# Designing a minibinder against a histidine kinase

This site on a Spirochaetota histidine kinase poses a chemical problem: its helices present leucine, valine and phenylalanine close to acidic and basic side chains. A binder must cover the greasy groups without stranding the charged ones. Structures and effects on binding here all come from computation, and none is measured.

Target: MHYTICDVVLDLVHNSIEADATLVELSLIEEDDTLIVIIKDNGKGMSKETLERVKDPFYTNGEKHKARKVGLGIPFLVQLAGQVQGTWNIESSQGIGTTVSFSLPKQHIDLPPVGDIPSCLLSAFCFSEHADIVVHRFRDGTQIYSVKRSELADAVGDLSDVQALLLAKQYLESLET

Starting binder, 66 residues: NERRRELLEEFERSKERADGLFEQFMEFIEGIDEDDEEDEEYAKFLFERFRVEVILFIALAAQLLQ

Each candidate is compared with the incumbent, the best design so far. Residues belong to the binder unless marked as the target's.

## R17Q, Y42Q, E48S and I55K

Problem: What follows from substituting polar residues across both binder helices?

Solution: Binding is predicted to diminish, and no reliable pose emerges. In the incumbent, R17 pairs with target D116, Y42 hydrogen-bonds to target Y3 and D11, and I55 rests against target V162 and L165. Any of these mutations could be responsible.

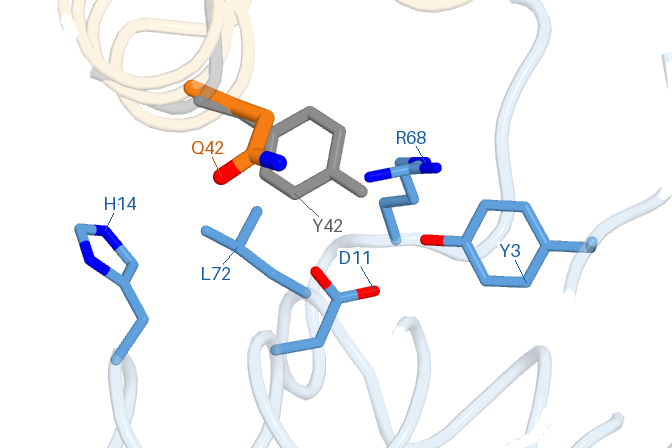
Y42Q overlaid on the incumbent's pose near target Y3, D11 and L72, with the old side chain gray, the new orange and the target blue. Throughout, dashed lines are the polar contacts of just the one model drawn; the text follows the consensus of the predictions, so the two can differ.

## I55N

Problem: Can asparagine replace this helix 2 isoleucine?

Solution: The mutation is expected to hurt, and the binder's placement becomes uncertain. In this background, an amide probably covers target V162 and L165 less well than isoleucine.

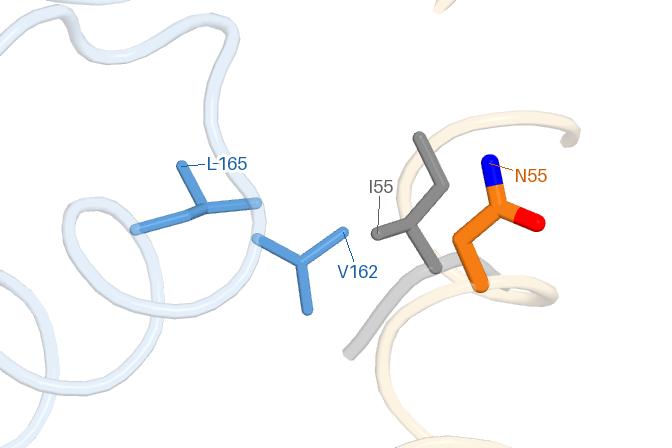
I55N overlaid on the incumbent's pose beside target V162 and L165.

## E23F, G31N and L56M

Problem: How does methionine in helix 2 fare alongside two helix 1 mutations?

Solution: The modelled interaction gets weaker, with no dependable pose. Only L56 had steady contacts, with target L122, L165 and L166, but that does not prove methionine is the cause.

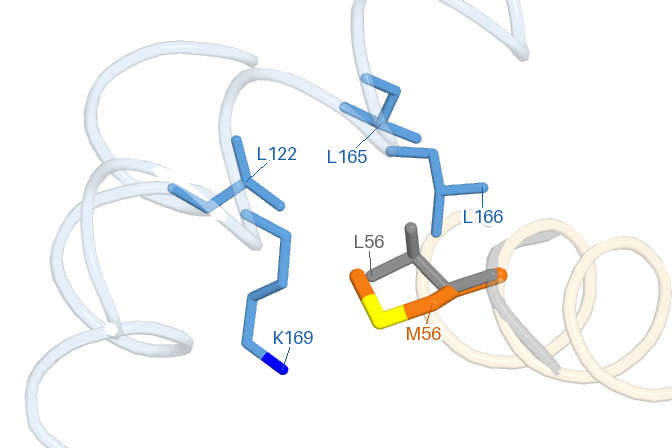
L56M overlaid on the incumbent's pose among target L122, L165 and L166.

## Q24M, E38D and F45Y

Problem: What do a methionine, a shorter acid and an added hydroxyl do together?

Solution: They are predicted to boost binding, and this candidate becomes the incumbent. Y45 keeps phenylalanine's contacts with target H14 and F127 while adding hydrogen bonds to target D11 and the backbone of target L10 and D11. M24 trades a hydrogen bond to target D7 for contact with target Y3; D38 only grazes the target. Tyrosine plausibly suits this half-polar patch, though its contribution is not isolated.

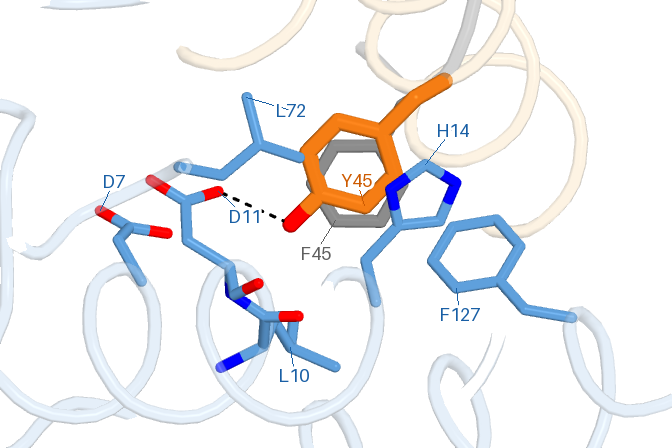
F45Y beside target L10, D11, H14 and F127.

## E10Q, F28H and L56R

Problem: What happens when an acid is neutralized and two hydrophobic residues turn polar?

Solution: Predicted binding diminishes sharply, leaving no trustworthy pose. E10 had paired with target K169, and F28 had lain against target R68. R56 would bring positive charge among target leucines and near target K169, a likely liability.

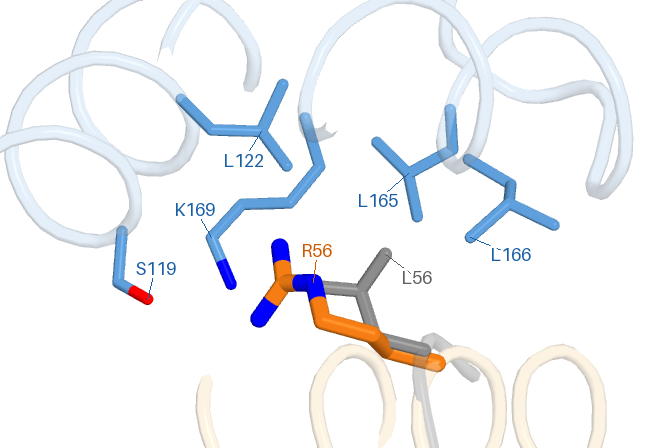
L56R overlaid on the incumbent's pose near target L122, L165, L166 and K169.

## F28M, D39G and E53D

Problem: Do smaller side chains suit these positions?

Solution: The trio is expected to hurt. M28 only brushes target R68, where phenylalanine sat snugly, and faint contacts from positions 39 and 53 to target H65 and S119 vanish. Glycine may also loosen helix 2.

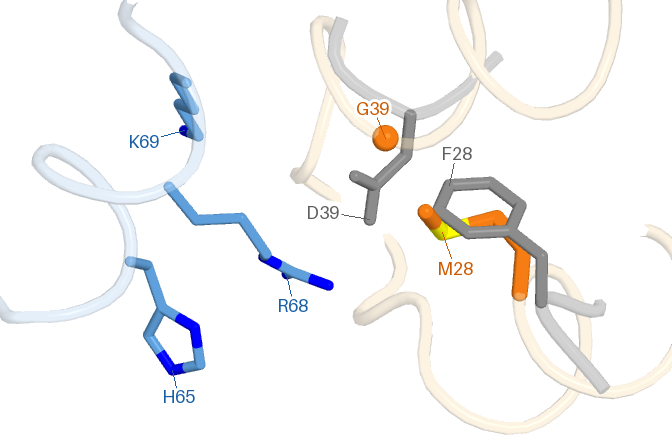
F28M and D39G near target H65, R68 and K69.

## L56F, L60D and Q63M

Problem: How does the end of helix 2 respond to a ring, an acid and a methionine?

Solution: The modelled interaction weakens. F56 touches target S119, L122 and K169 but gives up target L165 and L166. Positions 60 and 63 also lose target L166, so uncovering that leucine may be the cost.

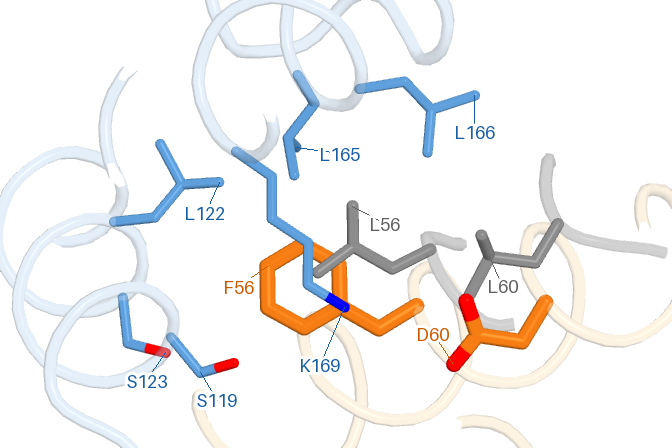
L56F and L60D near target L122, L165, L166 and K169.

## E41R

Problem: What does reversing a charge early in helix 2 do?

Solution: Predicted binding is essentially unchanged, so the incumbent stays. R41 turns a like-charge encounter with target E18 into a salt bridge. Water may screen this pair enough that it matters little.

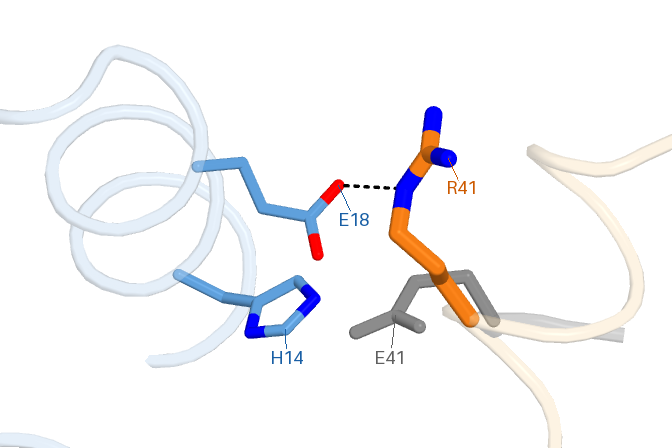
E41R beside target H14 and E18.

## Y45N

Problem: Can a small amide stand in for tyrosine?

Solution: This mutation is predicted to diminish binding. N45 still touches target H14 and F127 and hydrogen-bonds to the histidine, but the bonds to target L10 and D11 disappear. Tyrosine's reach and ring surface both appear useful.

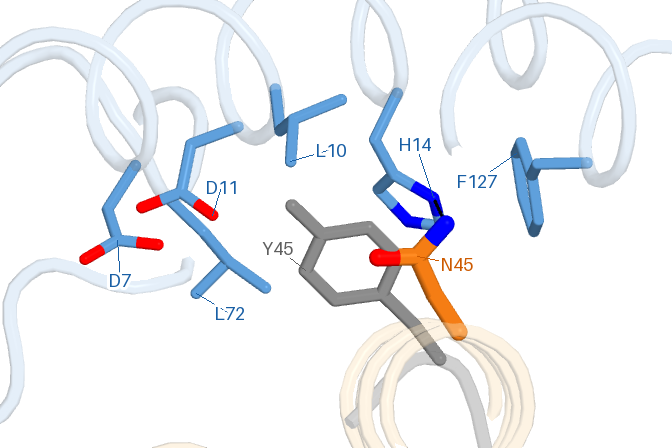
Y45N near target L10, D11, H14 and F127.

## E41V, E48Y, L56M and A59E

Problem: What comes of removing two acids, adding another and introducing methionine along helix 2?

Solution: Together they are expected to hurt. Y48 gains contact with target C126 and F127, and M56 preserves leucine's partners. However, E59 sets a charge against nonpolar target V162 and L166, and R49 loses target F127, perhaps outweighing the gains.

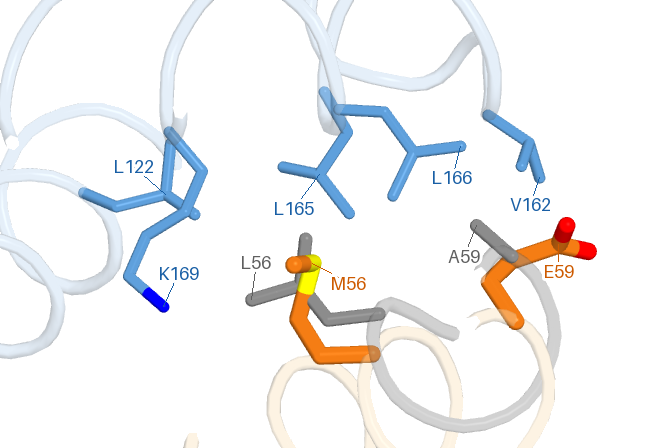
L56M and A59E near target V162, L165, L166 and K169.

## E10I, R17D and E23D

Problem: How much does rearranging the charges of helix 1 matter?

Solution: The modelled interaction holds about level, and the incumbent remains. I10 gives up the salt bridge to target K169. D17 keeps a hydrogen bond to target S119 but faces acidic target D116. R13 now pairs with target D116 and E173, possibly compensating.

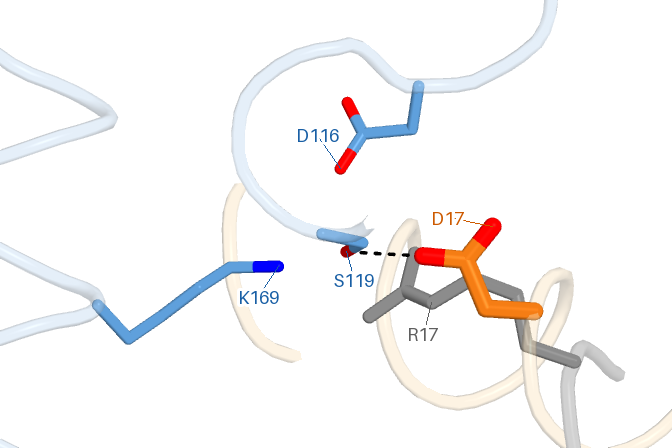
R17D near target D116, S119 and K169.

## M24Q, D39Q, R49L and L56F

Problem: What results from two glutamines and two hydrophobic replacements?

Solution: Binding is predicted to diminish greatly, and no convincing pose is found. R49 had formed a salt bridge with target D7 while lying against target L10 and F127. Leucine cannot supply that charge, though the other mutations may share the blame.

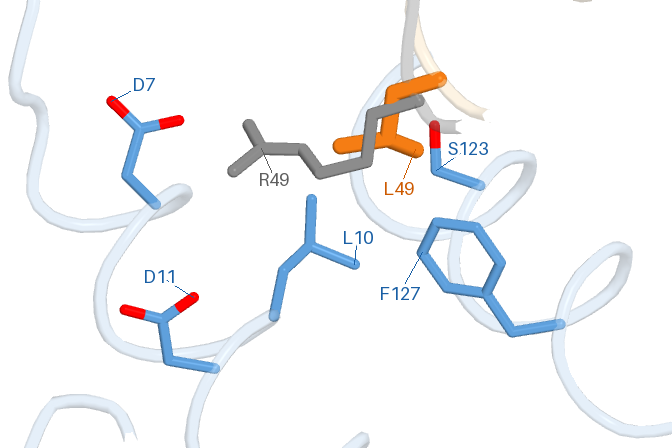
R49L overlaid on the incumbent's pose near target D7, L10 and F127.

## E48I

Problem: How does a branched hydrocarbon compare with glutamate midway along helix 2?

Solution: The modelled interaction gets stronger, making this candidate the incumbent. Glutamate hardly reached target F127, whereas isoleucine nestles against both it and target C126, apparently a better match for that nonpolar surface. V52 and I55 gain contact with target L122 and L166 respectively, although Y42 and Y45 give up some hydrogen bonding.

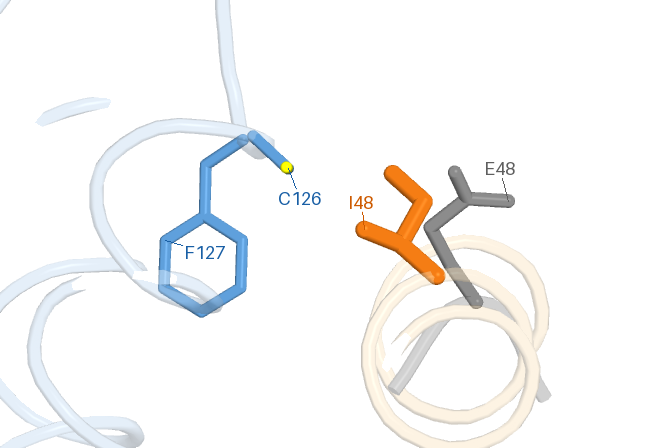
E48I beside target C126 and F127.

## Y42H, Y45T and R51S

Problem: Can smaller polar residues replace two tyrosines and an arginine?

Solution: They are expected to hurt badly, and the pose becomes unreliable. Y42 had covered target L72, and R51 had hydrogen-bonded to the backbone of target S160. Threonine probably cannot span target L10, D11, H14 and F127 as Y45 does, consistent with Y45N.

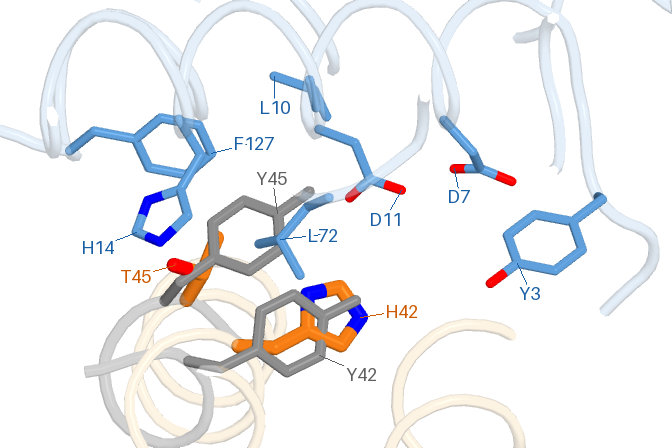
Y45T and Y42H near target D11, H14, L72 and F127.

## A59G

Problem: What is a single methyl group worth here?

Solution: Predicted binding hardly moves, and the incumbent is kept. Contact with target L166 fades, while V52 and L56 pick up target S123 and S119 respectively, perhaps offsetting the loss.

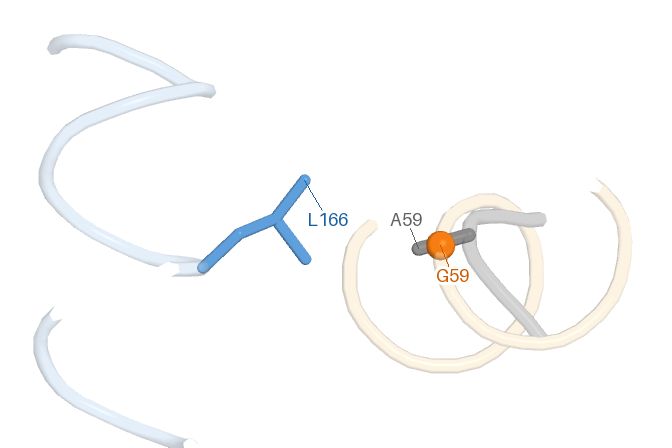
A59G beside target L166.

## E10L, I55N, A59G and L60Y

Problem: How do two mutations already tried alone behave with a new leucine and tyrosine?

Solution: The combination is predicted to boost binding and becomes the incumbent. L60 had no steady contact, but Y60 lies against target L166 and hydrogen-bonds to target K169. L10 sheds both the salt bridge to target K169 and the repulsion from target E173, and R17 regains its salt bridge to target D116. N55 retains only target V162. Since I55N alone was unfavorable in an earlier background and A59G neutral, Y60 is a plausible but unproven source of the gain.

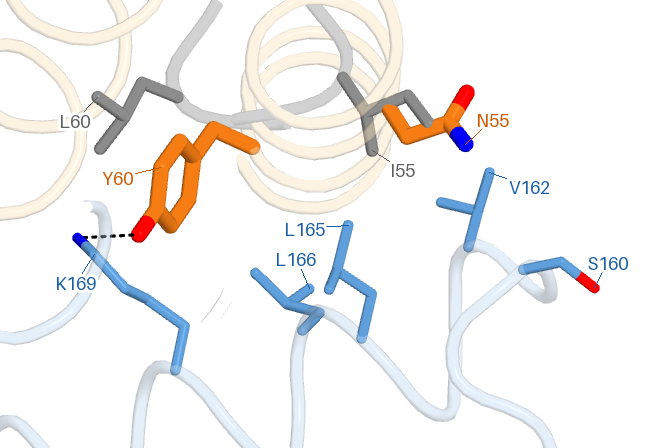
I55N and L60Y near target V162, L165, L166 and K169.

## I48V, R49F, I58L and Y60F

Problem: What happens when helix 2 receives this all-hydrophobic set?

Solution: The modelled interaction becomes much weaker, without a credible pose. F49 cannot pair with target D7, F60 lacks the hydroxyl that bonded to target K169, and V48 offers target C126 and F127 less surface. Their separate effects are unknown.

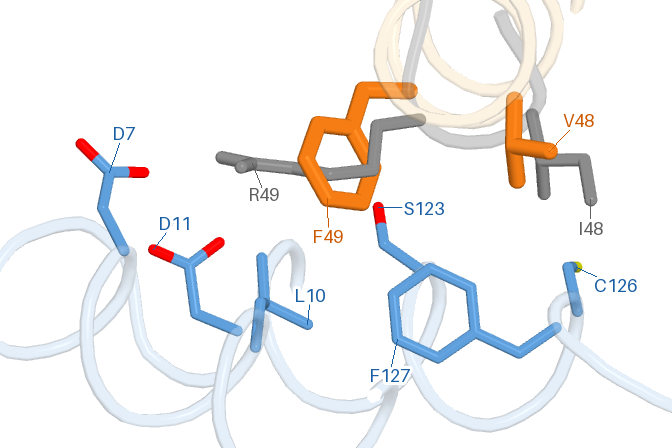
R49F and I48V overlaid on the incumbent's pose near target D7, C126 and F127.

## E6R, G20I and E34P

Problem: What do mutations in helix 1 and the connecting loop contribute?

Solution: They are expected to make little difference, so the incumbent stands. R6 forms a new salt bridge with target E173, while positions 20 and 34 have no steady target contact before or after.

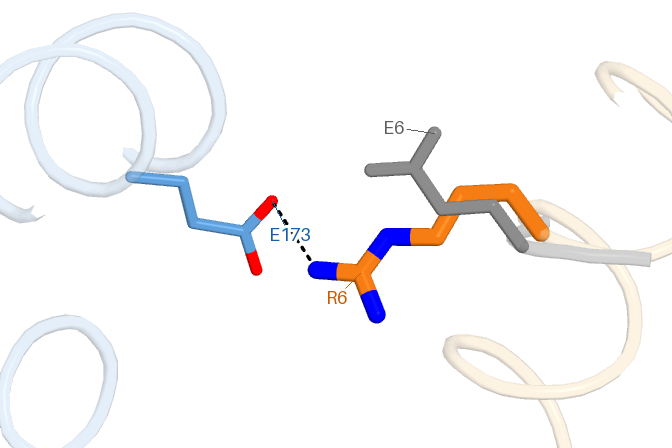
E6R beside target E173.

## What this target wants

The best design carries E10L, Q24M, E38D, F45Y, E48I, I55N, A59G and L60Y. Its interface is modelled with confidence, and its predicted binding is far stronger than the starting binder's.

Final binder: NERRRELLELFERSKERADGLFEMFMEFIEGIDEDDEDDEEYAKYLFIRFRVEVNLFIGYAAQLLQ

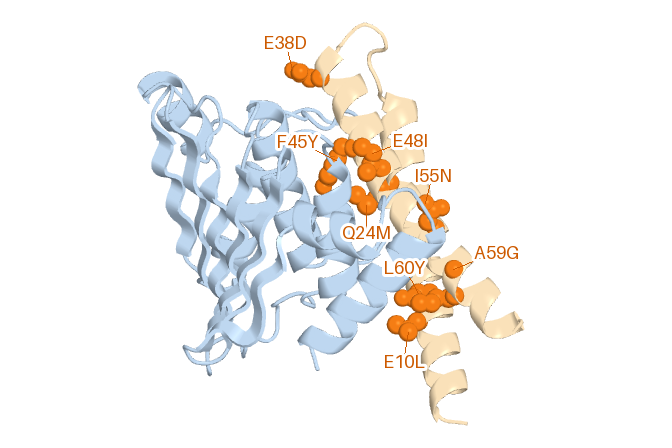
The final complex, with the target pale blue, the binder pale orange and side chains differing from the start as orange spheres.

The predictions favor an interface carried by helix 2, with hydrophobic residues at its center: isoleucine at 48 against target C126 and F127, valine at 52 against target C126 and L165, and leucine at 56 against target L165 and K169. Around these, they favor side chains that combine nonpolar surface with a polar tip: tyrosine at 45 for target D11, arginine at 49 for target D7 and, less certainly, tyrosine at 60 for target K169. Y42 covers target L72, and R17 reaches target D116 from helix 1.

They disfavor small polar residues at 45, and asparagine at 55 is tolerated only alongside other mutations. On the evidence of combined mutations, avoid removing the charge at 49 or placing charges at 55, 56, 59 or 60, by the target's nonpolar patch. Extra salt bridges to target E18 or E173 bring little predicted benefit.